# Side-chain changes in a minibinder against a DUF4364 family protein

The target is a DUF4364 family protein from Bacillota.

Target sequence: MIENTSTLYKMIILYMLKKVTFPLSNSQITNFLLDHEYTTYFHIQQTIHDLMDTHLILERKQGNSICYEITPEGQKTLSYFEKNMSDSIRLEVDSYILEKGYEMRNENSITAEYYRTPEQEYTVQLGVLEKNAPLIQLKITVPTEEMAKNLCHNWPKRSQEIYASVMTSLS

Starting binder sequence: MTPLERAIATIRRRAREKGAPELKLRQAITIARVLSAGSRSLFEQHYLYKLLTENLGFSGKEAFRLIESVMQ

Folding the sequences together gives this model.
């Protein structure tokens, strides 16, 4: 049984960090706990500070942002207390990660650019990268800059649907 | 019945109930198969989640459980 709410929120943060495949920023952790009304902003900040002080999470710079990830000691601590976390809370975290996890990633994972060729056409390069490897890359030649711009503009919002359509057609 | 077969049956039933577009149904089944085959891509998981909740009438919890089951 969790003896105080501070221990509960520590375990929730550790569980969240264990389940994602990338470091999370302070705001990403904070937004989850606030959106589900678990606690207050200041209590969240204190909880993150305590996790850092006890070496259960560590800071990692990602570009100009500071993010957190779980340490091996944090994973061990979580394993001792995970049985005290209700299935309802666990499901809520898992669902949030599925719903928000991709949006929490840096937008640099979806790329779109074009350049003019010597033949006076435009080559458009569209991509989705995951873990620094391409999930899909498309290279398309179009006759006008207006077309190239439109493809680049539409790619970020349509990339998931297009990927799924390509896979459906070829599978 | 495998977890994938059960998931596909559920997806097809919900698609009939909601009148989902055939393309969305086929996409959901395709992504479920890719995840069942071993993919752990969050890009794929997220899109299947969107298909299930936005087109196929799943709650967030139902969608999560289906996705988890095909990845087991």

All structures and outcomes here come from computational prediction, and none is measured in an assay.

## Helix 3 and its neighbours

Q: In the binder, loop residue S41 hydrogen-bonds to target E130, while E44 on helix 3 lies against target Y163 and hydrogen-bonds to it. What does S41V/E44F do?

A: The modelled interaction gets weaker, so the starting design remains the current lead. The variant has no reliably predicted position on the target. Neither new side chain can form the original hydrogen bonds, which may explain the decline, but the trial cannot separate the two changes.

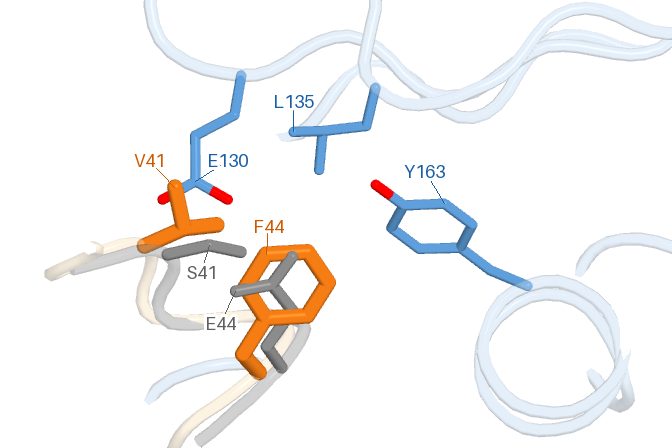
S41V/E44F near target E130, L135 and Y163, with old side chains in gray, new ones in orange and target residues in blue. The close-ups each come from a single predicted structure, whose polar contacts are dashed; the text counts only contacts that most of the models share.

Q: Further along helix 3, binder Y49 rests on target L98 and E99. How does Y49I fare?

A: It ranks far lower and is dropped. The prediction settles on no dependable complex. Isoleucine is hydrophobic, but it branches right beside the backbone, a shape that may fit poorly at this point on the helix.

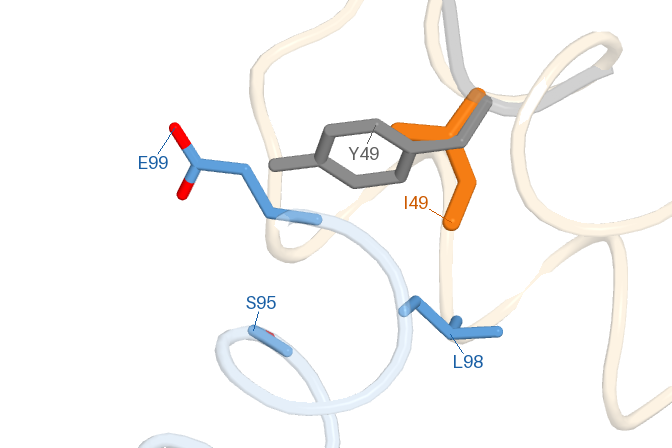
Y49I laid onto the earlier design's pose, beside target S95, L98 and E99.

Q: Binder T30 on helix 2 touches target M167 and T168 and hydrogen-bonds to the latter. Binder F64 on helix 4 lies against target L91, D94 and L98. What follows from T30S/F64E?

A: This variant is expected to be a weaker binder, and neither change is kept. Its placement is too uncertain to read contacts from. Serine lacks threonine's methyl group, and glutamate would bring a negative charge near the target's leucines and acidic D94, so either change could be responsible.

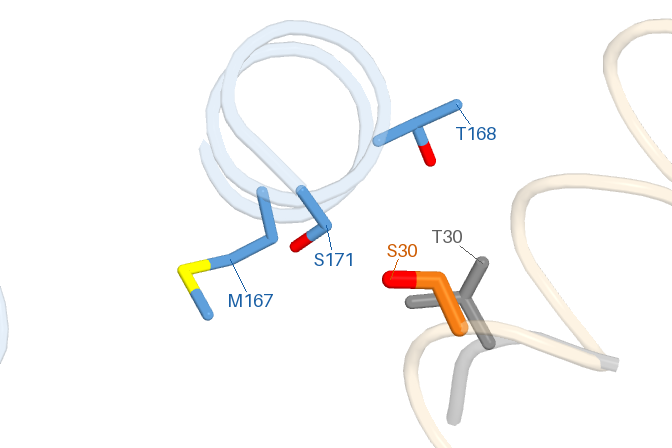
T30S with target M167, T168 and S171.

Q: Binder K24 on helix 2 forms a salt bridge with target E161, and binder Y49 covers target L98 and E99. What is the effect of K24Y/Y49A?

A: The ranking is about the same, and the current lead stays. Y24 finds no lasting partner, while A49 still touches target L98. Unless the changes offset each other, neither the salt bridge nor a ring at position 49 seems essential. This suggests that isoleucine's problem is its shape.

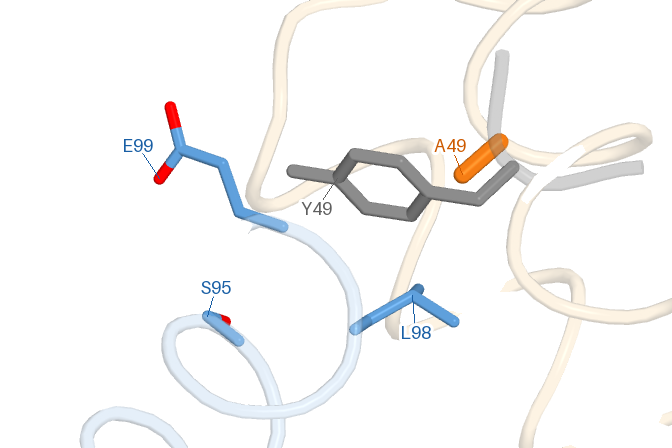
Y49A with target S95, L98 and E99.

Q: What if Y49F removes just the hydroxyl from the binder ring that meets target L98 and E99?

A: The modelled interaction gets stronger, and this variant becomes the current lead. F49 keeps both contacts. On helix 4, binder K61 now reaches target E92, binder R65 meets target L91, and binder F64 trades target L98 for S95. A plausible reading is that a wholly nonpolar ring better suits the leucine and the carbon stretch of the glutamate, and lets the nearby helix settle differently.

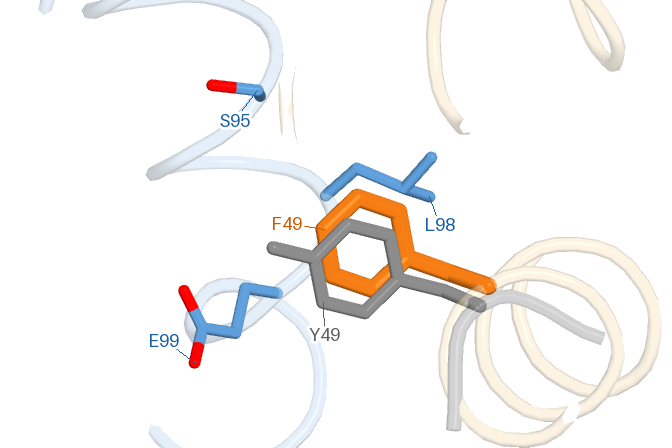
Y49F with target S95, L98 and E99.

Q: Binder H46 on helix 3 sits against target E99 and Y102, with hydrogen bonds to the E99 backbone and to Q160. Does H46Q alter the prediction?

A: The design ranks about level with the current lead, which retains H46. Q46 touches only target Y102, and the helix 4 contacts that came with Y49F disappear. The contacts do not explain why these losses cost so little.

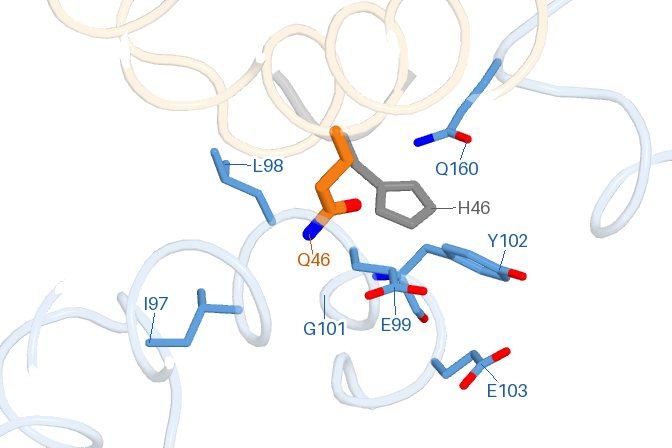
H46Q among target residues including E99, Y102, E103 and Q160.

## The contact faces of helices 2 and 3

Q: In the current lead, binder I31 on helix 2 touches target A164. What happens with I31F?

A: A much weaker binder is expected, so I31 stays. The model cannot place the variant with confidence. Contact with a residue as small as alanine suggests that the helices approach closely here, probably leaving too little room for a rigid ring.

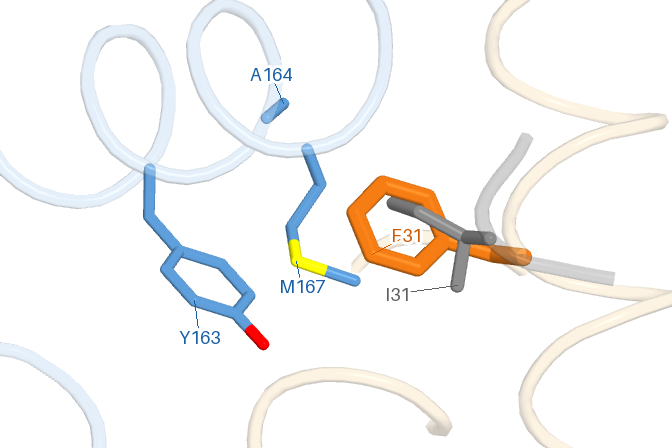
I31F with target Y163, A164 and M167.

Q: Binder F49 lies across target L98 and E99. How does the small, polar replacement F49S compare?

A: It ranks lower, and F49 is retained. S49 only grazes target L98, and the contacts of binder K61 with target E92 and binder F64 with target S95 are lost. Since alanine is tolerated alongside K24Y, size may not be the whole reason. Serine is also more polar and less favorable in a helix.

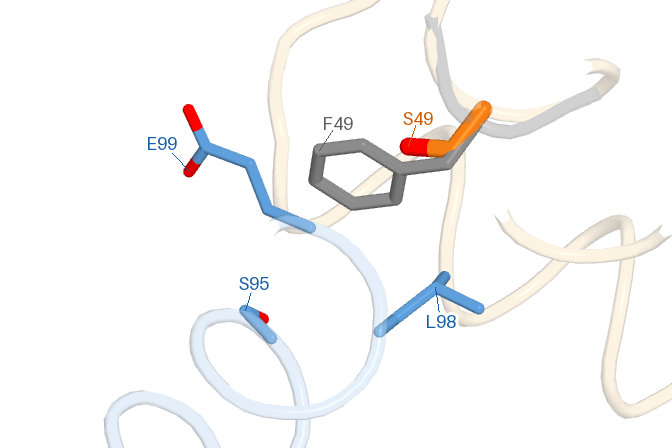
F49S with target S95, L98 and E99.

Q: H46Y puts a larger ring where the binder's histidine touches target Y102 and hydrogen-bonds to target Q160 and the E99 backbone. What is the result?

A: The modelled interaction weakens, and the change is set aside. Y46 lies against target L98, G101 and Y102 without those hydrogen bonds. Binder F64 moves from target S95 back to L98, and binder K61 leaves target E92. Glutamine also loses the bonds, yet with no clear penalty, so tyrosine's bulk is the likelier cause.

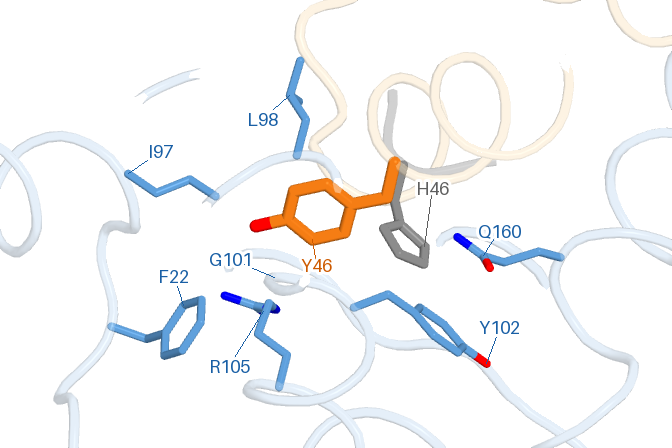
H46Y among target residues including L98, G101, Y102 and Q160.

Q: Binder T30 contacts target M167 and T168, with a hydrogen bond to T168. What does T30S do by itself?

A: The variant ranks lower, leaving the current lead in place. S30 still touches target T168 but loses the hydrogen bond and the M167 contact, while binder F64 regains target L98. Threonine's methyl group probably supplies packing and helps orient the hydroxyl. T30S could therefore account for at least part of the T30S/F64E result.

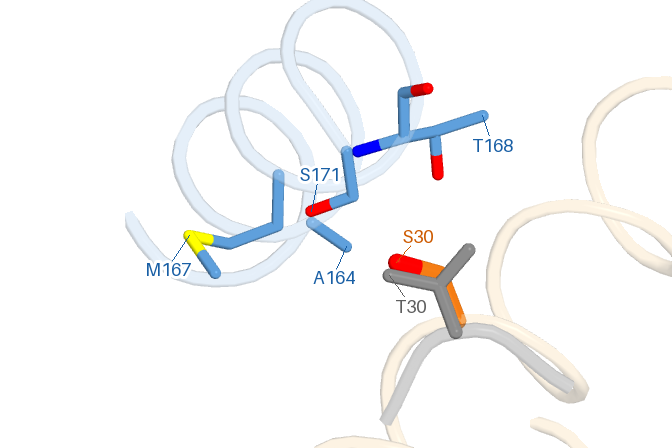
T30S with target A164, M167, T168 and S171.

Q: And how does T30D behave in place of the same threonine, next to target M167 and T168?

A: The modelled interaction gets far weaker, and T30 is again kept. No trustworthy arrangement of the complex emerges. Aspartate would press a charge against methionine, cannot normally donate a side-chain hydrogen bond, and is a poor helix former. Any of these may contribute.

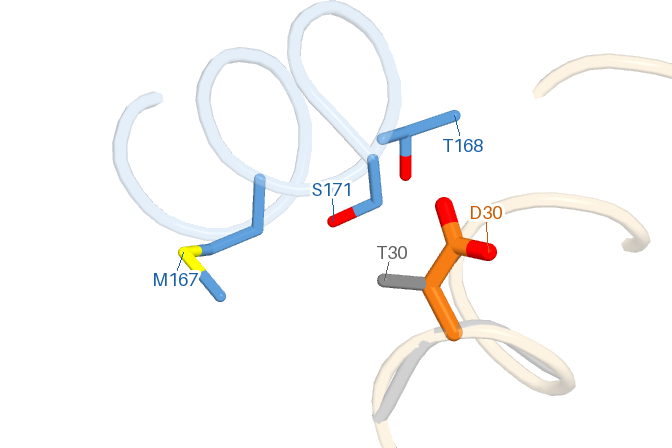
T30D laid onto the earlier design's pose, beside target M167, T168 and S171.

## Helices 3 and 4 along the target's D94–E103 stretch

Q: Binder H46 meets target E99, Y102 and Q160, and binder F64 rests on target L91, D94 and S95. What comes of H46Q/F64A?

A: The pair is expected to give a stronger binder, and both changes join Y49F in the current lead. Q46 now hydrogen-bonds to target E103 and Q160 and to the backbone of target L98 and E99. A64 stays against target D94 and S95. Binder L42, Q45 and F49 gain contacts with target G101, L98 and S95, respectively.

H46Q alone makes little difference, so removing the ring at position 64 may let helix 3 sit where glutamine's amide can reach its partners. F64A is not tried alone, and whether it needs Q46 remains open.

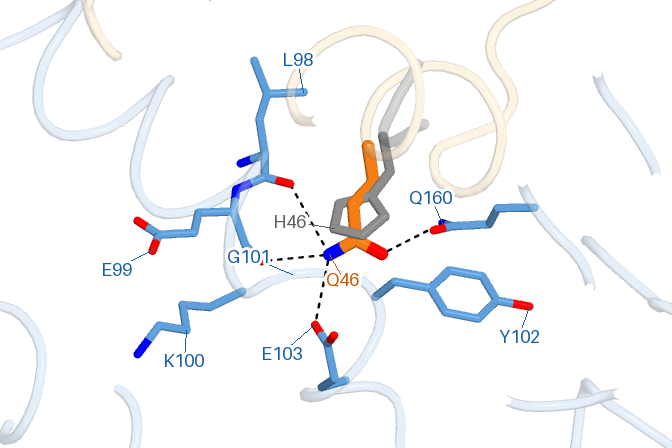
H46Q among target residues including L98, E99, E103 and Q160.

## Around the target's S159–T168 helix

Q: Binder Q27 on helix 2 touches target A164 and hydrogen-bonds to target S165. Where does Q27Y rank?

A: It ranks far higher and is carried into the current lead. Y27 stretches along target E161, A164, S165 and T168, and binder I67 picks up target L98. The broad ring probably covers this helical surface better than glutamine does. The gain comes despite the loss of the S165 hydrogen bond, the salt bridge from binder K24 to target E161, and the backbone hydrogen bonds linking binder F43 to target Q160 and binder Q46 to target L98.

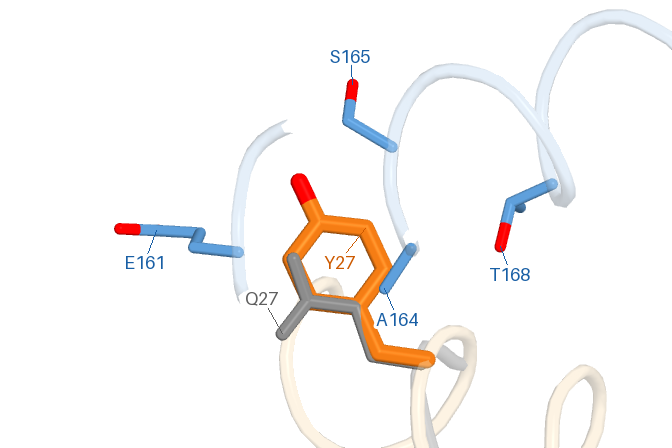
Q27Y with target E161, A164, S165 and T168.

Q: Binder Y27 covers target E161, A164, S165 and T168, while binder Y47 on helix 3 meets target Q160, E161 and A164. What does Y27R/Y47K do?

A: The modelled interaction becomes much weaker, so both tyrosines stay. Neither R27 nor K47 holds a consistent contact, and the binder shifts on the target. Its T30 loses target M167 and T168, while its L42 meets target R105. Flexible, positive side chains apparently cannot replace the rings, even near acidic E161, though each change's share of the loss is unknown.

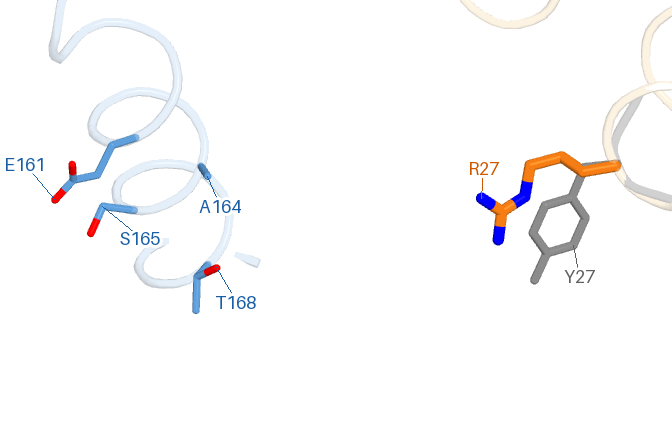
Y27R with target E161, A164, S165 and T168.

Q: Binder F43 on helix 3 sits among target Y102, V128, L135, S159, Q160 and Y163. How does the design respond to F43N?

A: It is expected to be a far weaker binder, and F43 is retained. The prediction gives no reliable placement. A small polar amide probably cannot fill this largely hydrophobic pocket and would be costly to bury there.

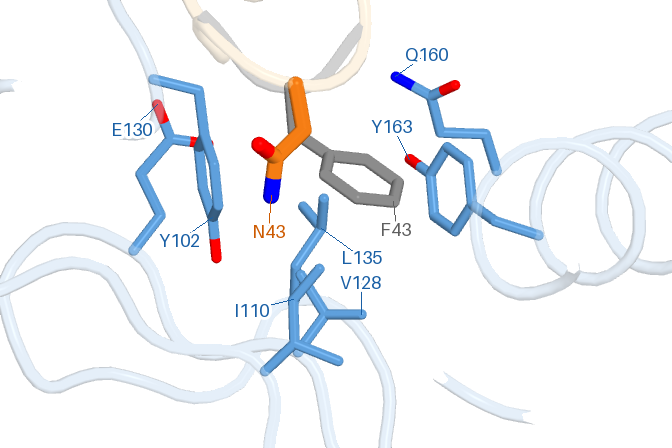
F43N laid onto the earlier design's pose, among target residues including Y102, V128, L135 and Y163.

## The whole interface

The best design of the series carries Q27Y/H46Q/Y49F/F64A. It ranks far higher than the start, and its interface is predicted with confidence.

Final binder sequence: MTPLERAIATIRRRAREKGAPELKLRYAITIARVLSAGSRSLFEQQYLFKLLTENLGFSGKEAARLIESVMQ

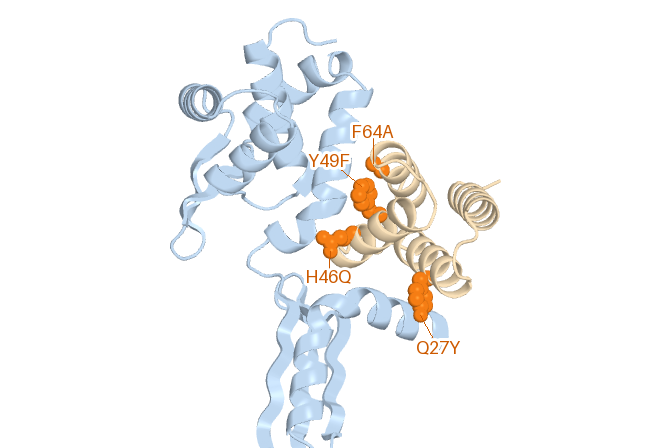
The final complex, with the target in pale blue, the binder in pale orange and the side chains that differ from the start as orange spheres.

The predictions favor a binder built around aromatic side chains: F43 in the pocket lined by target Y102, V128, L135 and Y163, Y27 and Y47 around target A164, and F49 over target L98. The evidence for Y47 rests on its contacts and a paired change.

Around these rings, they favor well-placed polar groups. Binder T30 combines packing with a hydrogen bond to target T168. Binder S41 and E44, tested only together, hydrogen-bond to target E130 and Y163. Binder Q46 forms its hydrogen bonds when paired with a small alanine at position 64.

In the binder, the predictions disfavor phenylalanine at 31, tyrosine at 46, isoleucine or serine at 49, serine or aspartate at 30, and asparagine at 43. They also weigh against making both 41 and 44 hydrophobic, and against exchanging both rings at 27 and 47 for positive charges.